Nanobody variants against a bacterial HTH cro/C1-type domain-containing protein

The surface this nanobody covers is made of helices and their adjoining loops, and it offers a mix of nonpolar side chains, polar side chains and exposed backbone. It belongs to a bacterial HTH cro/C1-type domain-containing protein. All structures and binding effects described here come from computation, not measurement.

Target sequence: MPKPRTQTGEKNLVSKHLIELRRKNNYSQRDLAYRLQLAGYDMDKNVITRIETNKRYVTDLELKALKEIFHVSYDYLIDGMEDSEETS

Starting nanobody: ELQLVESGGGLVQAGGSLTVSCAASGRTSGIISMAWSRQAPGKERELVAGINSYGRPFYADTVKGRFTISRDNAKNTLYLQMNSLKPEDTAMYYCAALQEDPYDPRKLKVYWGQGTQVTVSG

The predicted pose of the binder on its target:
Amino acid sequence: MPKPRTQTGEKNLVSKHLIELRRKNNYSQRDLAYRLQLAGYDMDKNVITRIETNKRYVTDLELKALKEIFHVSYDYLIDGMEDSEETS
Amino acid sequence: ELQLVESGGGLVQAGGSLTVSCAASGRTSGIISMAWSRQAPGKERELVAGINSYGRPFYADTVKGRFTISRDNAKNTLYLQMNSLKPEDTAMYYCAALQEDPYDPRKLKVYWGQGTQVTVSG
Repeated sequence: MPKPRTQTGEKNLVSKHLIELRRKNNYSQRDLAYRLQLAGYDMDKNVITRIETNKRYVTDLELKALKEIFHVSYDYLIDGMEDSEETS
Repeated sequence: ELQLVESGGGLVQAGGSLTVSCAASGRTSGIISMAWSRQAPGKERELVAGINSYGRPFYADTVKGRFTISRDNAKNTLYLQMNSLKPEDTAMYYCAALQEDPYDPRKLKVYWGQGTQVTVSG
């Protein structure tokens, strides 16, 4: 059965933007995984690595977790669109 | 600054029970969750259980049904009740808190205690 892929064959739309966010906050993949786990989201370092290397699909629950941890829009996570002026 | 101090560790026989405690003091506002993690020698630190600011507990699969996390807000104290202990539960148990940075609420700071040793013999 065909599974959804990007035009270039990637499994998710989030990988580049997640790398950018993680690095902006000076988090290692382990640092991010700990924060997600401490917040109650079942996302370990392996999950983060596989999302960032496009070896894994991202669920809507995981997308919501990332949005909540980073305080960014879903539009940024999916499309890389800076919806200006998220308060910092 | 937020400080976390664990207590209650010790030596217990397999099948036994033990409660560990974590007292939080200092700047306690902005805590969005508290948790217990553990680290056995030669292994990476792993989440054991946590509780968010709404009081919803969450557990690692390896401890579900055996461990119970709770929080006494009046005492600012986090508890982990550990039942049916196995030798594999032997580890240093660390209290952790996830707290909003007061200068940048988009950043989350992690605070750790110094740990309390739990050793399960048998």

Numbering is sequential along each chain, with no antibody scheme applied. At the start, the binder's CDR3 lies against target Y27, R35, L38, A39 and H71. CDR1 reaches target L38, CDR2 covers L38 to G40, and the framework meets target R30, Y34 and Q37. Each step alters the parent, meaning the best design so far, and is compared with it.

Step 1. Once L108T is made, the binder is predicted to grip the target more loosely than the parent does. In CDR3, L108 uses its backbone to hydrogen-bond to target Y27 and R35, but with threonine there the binder cannot be placed reliably. Threonine has the same backbone groups, so the larger, nonpolar leucine side chain may be what seats this part of the loop. The parent stays.

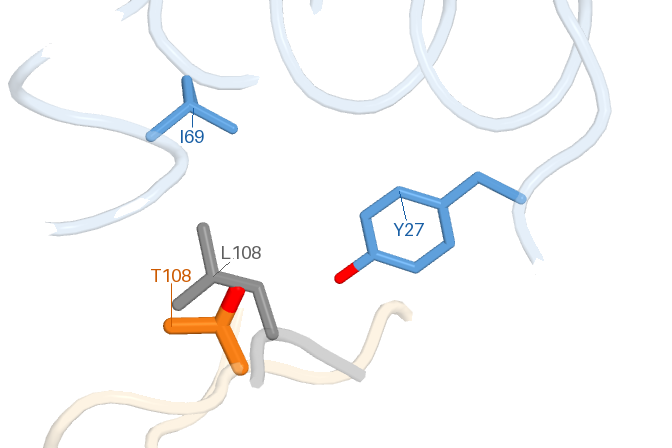
L108T overlaid on the parent's pose near target Y27 and I69, with the old side chain gray, the new one orange and target residues blue. The close-ups each come from a single predicted structure, whose polar contacts are dashed; the text goes by what most predictions agree on, which may be fewer bonds.

Step 2. K107H renders the binder more potent in predicted binding. The CDR3 lysine only grazes target N25 and Y27, whereas histidine rests against both and hydrogen-bonds to the backbone and side chain of N25. A compact polar ring seems to suit this amide and aromatic pair better than a long, flexible cation. Although binder E44 loses its salt bridge to target R30, the variant becomes the parent.

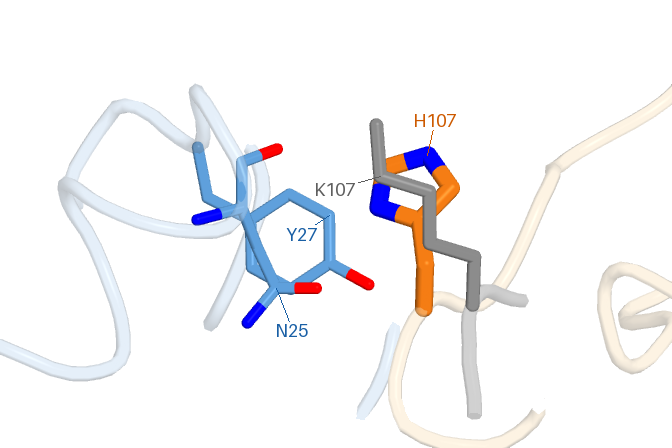
K107H beside target N25 and Y27.

Step 3. What F58L does to computed binding, relative to the parent, is reduce it sharply. The CDR2 phenylalanine lies on target A39 and G40, and the leucine variant finds no dependable binding position. Those small target residues probably offer a shallow surface that a flat ring covers better than a branched chain. F58 is kept.

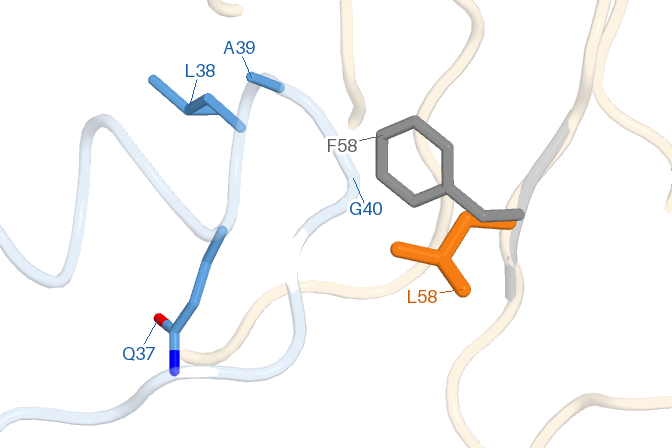
F58L overlaid on the parent's pose, with target Q37, L38, A39 and G40.

Step 4. With S33W+H107S, the binder is expected to hold the target far more loosely than the parent does. In the parent, S33 in CDR1 hydrogen-bonds to the backbone of target L38, and H107 engages target N25 and Y27. The variant's placement is uncertain. Added bulk at 33, the missing ring at 107 or both could be responsible, and neither change is kept.

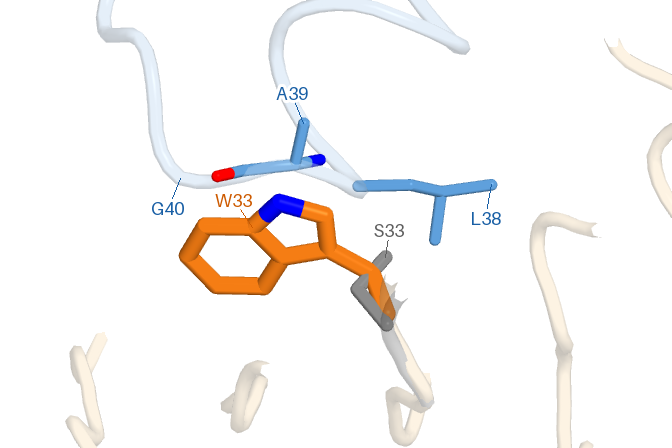
S33W overlaid on the parent's pose, with target L38, A39 and G40.

Step 5. S33A+R106S makes the modelled binder more potent at binding the target. Binder position 33 gives up its hydrogen bond to the target L38 backbone and now only brushes L38 and A39. In CDR3, position 106 trades a hydrogen bond to the target H71 backbone for simple contact with that residue. Binder L47 settles against target Q37, while F58 leaves target A39. These contacts do not readily explain the gain, and neither change can be credited alone. Both pass into the new parent.

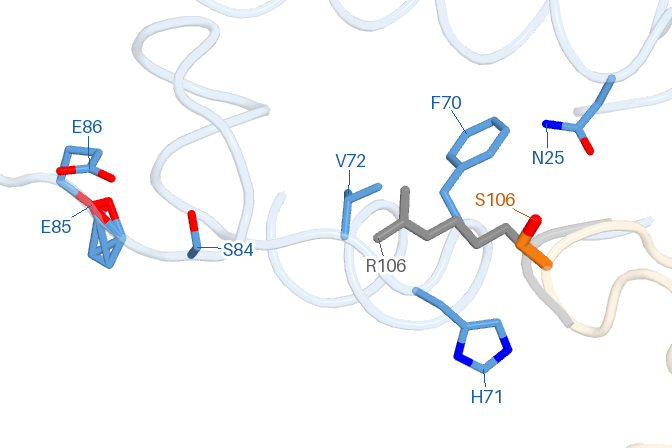
R106S with nearby target residues, including N25, F70, H71 and V72.

Step 6. The predicted effect of E100R is to improve binding greatly. The CDR3 glutamate hardly reaches target H71, but arginine lies against it and hydrogen-bonds to the backbone of target E68 and I69. Carbonyls near a helix end suit a positive hydrogen-bond donor, which plausibly explains much of the gain. The rest of the loop adjusts too: binder D104 forms a salt bridge and S106 a hydrogen bond with target K24, and P105 meets target H71, though H107 loses its bond to the target N25 backbone. This variant is the new parent.

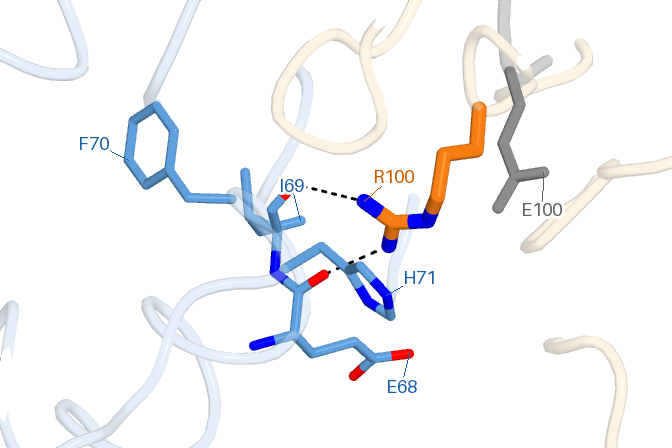
E100R beside target E68, I69, F70 and H71.

Step 7. Once A33W is made, the computed grip is looser than the parent's. Where alanine skims target L38 and A39, tryptophan presses on A39 and E68. Binder F58 regains target A39, but L47 comes away from target Q37. The large ring may shift how the binder sits, at a cost its new contacts do not repay. A33 stays.

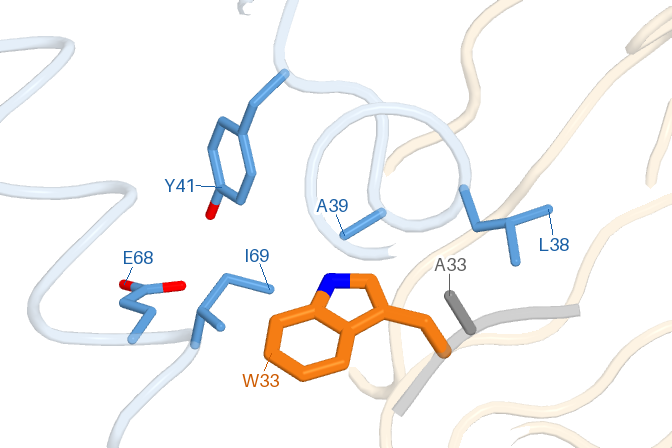
A33W among target L38, A39, Y41, E68 and I69.

Step 8. S106T leaves the binder neither more nor less potent in predicted binding. Like serine, threonine hydrogen-bonds to target K24 and, through its backbone, to target N25. The hydroxyl is preserved, and the extra methyl appears to matter little. The parent keeps serine.

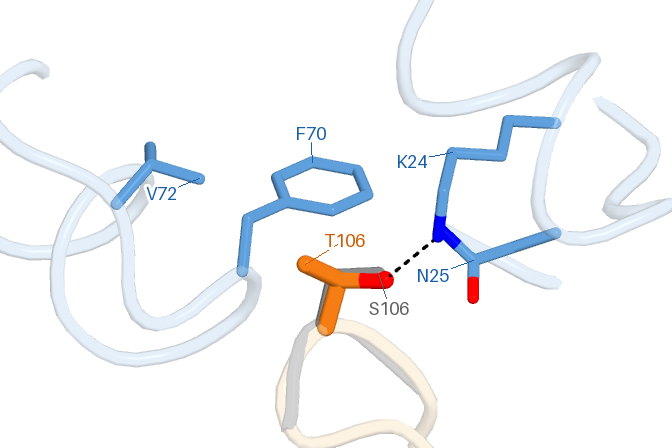
S106T with target K24, N25, F70 and V72.

Step 9. What F58I+D104E does to modelled binding is reduce it. Binder F58 covers target L38 and G40, while isoleucine reaches only G40. Glutamate at 104 preserves the salt bridge with target K24, but binder S106 loses its bond to K24 and rests on target F70. Poorer coverage at 58 would agree with step 3, although this pair does not separate the two changes. Both are dropped.

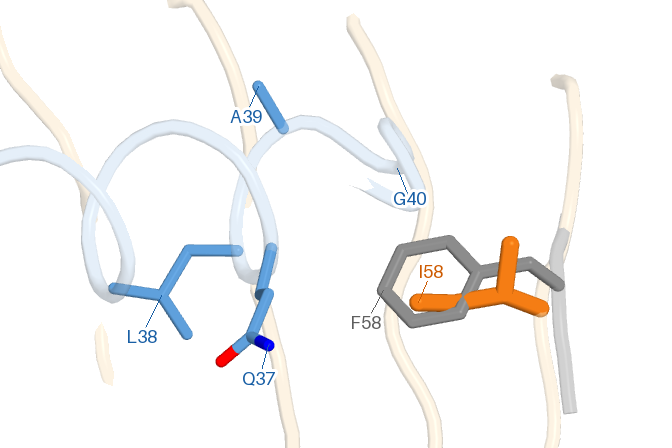
F58I beside target Q37, L38, A39 and G40.

Step 10. With H107W+K109Y, the binder is predicted to grip far more loosely than the parent. Tryptophan keeps histidine's hydrogen bonds and contact with target N25 but loses target Y27. At 109, also in CDR3, lysine's faint contact with target R35 gives way to a tyrosine with no lasting partner. Binder S106 also loses its bonds to target K24 and N25, suggesting that the loop is displaced. The parent is unchanged.

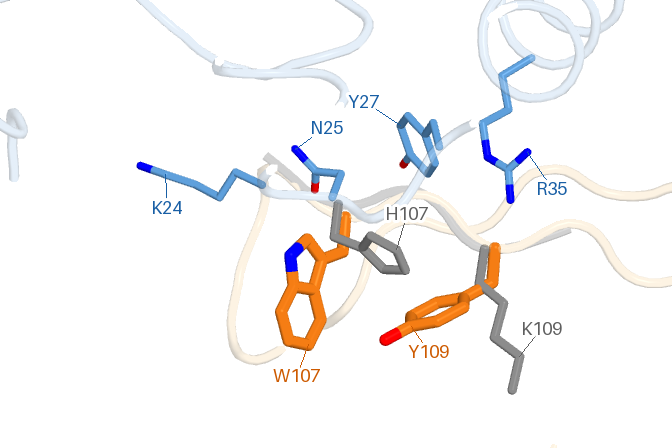
H107W+K109Y with target K24, N25, Y27 and R35.

Step 11. R100S renders the binder much less potent in computed binding. Serine holds none of arginine's contacts with target E68, I69 and H71, presumably because it is too short. Binder D104 and S106 both release target K24, and S106 rests on target F70 instead. This supports the idea that arginine anchors the surrounding loop, and R100 stays.

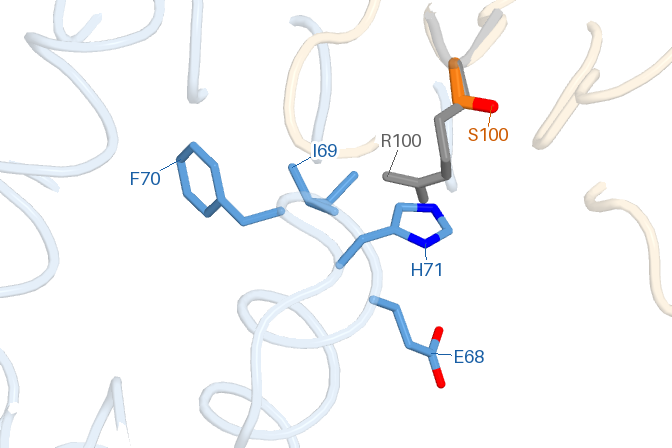
R100S beside target E68, I69, F70 and H71.

Step 12. K109Y alone does essentially nothing to predicted binding. Tyrosine, like lysine, makes only glancing contact with target R35, and binder L98 picks up target A39. The loss in step 10 therefore probably comes from H107W, alone or in combination with this change. The parent retains K109.

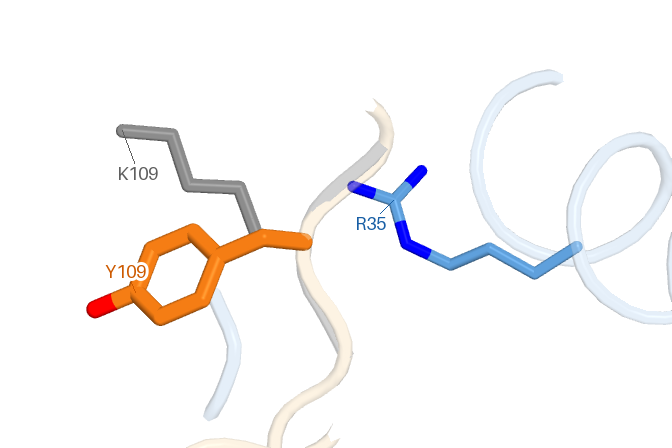
K109Y near target R35.

Step 13. Once R100Y is made, the expected grip is far looser than the parent's. Tyrosine still lies on target H71 and hydrogen-bonds to the E68 backbone, but the bond to target I69 is gone. Reach alone seems insufficient: a neutral hydroxyl lacks both the charge and the spread of donors that arginine brings to this helix end. The change is dropped.

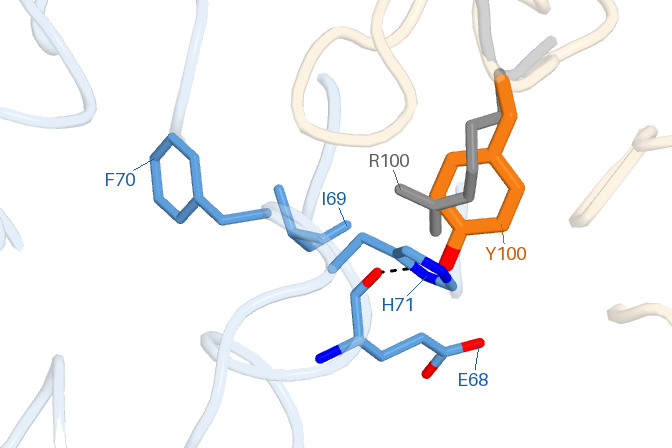
R100Y beside target E68, I69, F70 and H71.

Step 14. F58W+L98H is predicted to make the binder far less potent at binding. In the parent, F58 covers target L38 and G40, and L98 in CDR3 lies against target R35 and L38. The variant yields no trustworthy arrangement of the complex. An oversized ring, a polar group beside target L38 or both may spoil the fit. Neither change is carried forward.

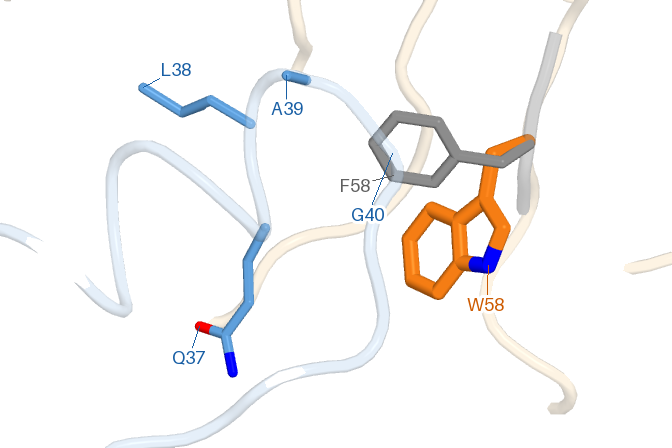
F58W overlaid on the parent's pose, with target Q37, L38, A39 and G40.

Step 15. What V110Y does to computed binding is weaken it. The CDR3 valine sits against target R35 and L38. Tyrosine keeps L38, leaves R35, and both touches and hydrogen-bonds to target Y34, while framework W112 loses its own contact with Y34. The larger side chain seems to displace an existing interaction in making its own. V110 stays.

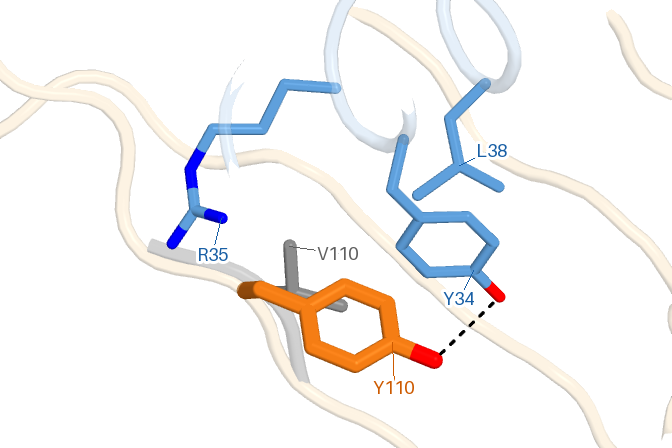
V110Y with target Y34, R35 and L38.

Step 16. With D104Y, the binder is predicted to grip about as tightly as the parent. The salt bridge to target K24 disappears, and tyrosine finds no stable partner. Binder S106 loses its bonds to target K24 and N25 and meets target F70. These polar links apparently contribute little on balance, or are compensated. The parent is retained.

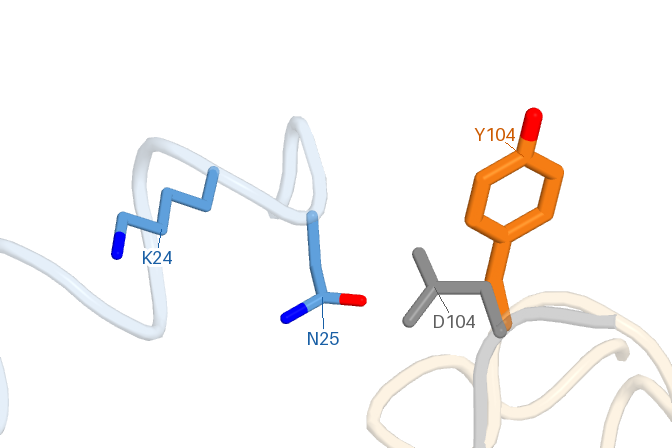
D104Y near target K24 and N25.

The best design of the series is the parent from step 6, which carries S33A+E100R+R106S+K107H. It is predicted to bind far better than the start, and its interface is modelled with confidence.

Final nanobody: ELQLVESGGGLVQAGGSLTVSCAASGRTSGIIAMAWSRQAPGKERELVAGINSYGRPFYADTVKGRFTISRDNAKNTLYLQMNSLKPEDTAMYYCAALQRDPYDPSHLKVYWGQGTQVTVSG

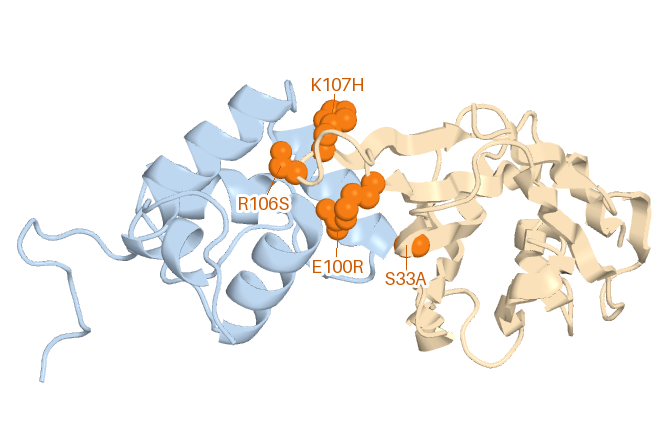
The whole final complex, with the target pale blue, the binder pale orange and the side chains that differ from the start as orange spheres.

Against this target, the predictions favor arginine at binder position 100, donating hydrogen bonds to the backbone of target E68 and I69, and histidine at 107, against target N25 and Y27. They also favor phenylalanine at 58, over target L38 and G40, leucine at 108, against target I69, and a compact valine at 110, beside target R35 and L38. Binder L47, L98 and W112 complete the contact along the helix bearing target Y34 to L38, though none is varied alone. Small residues at 33 and 106 are favored as a pair, and there is room for threonine at 106 or tyrosine at 104 or 109. The predictions argue against acidic, short or aromatic residues at 100, aliphatic replacements at 58, threonine at 108, and bulky aromatics at 33, 110 and probably 107.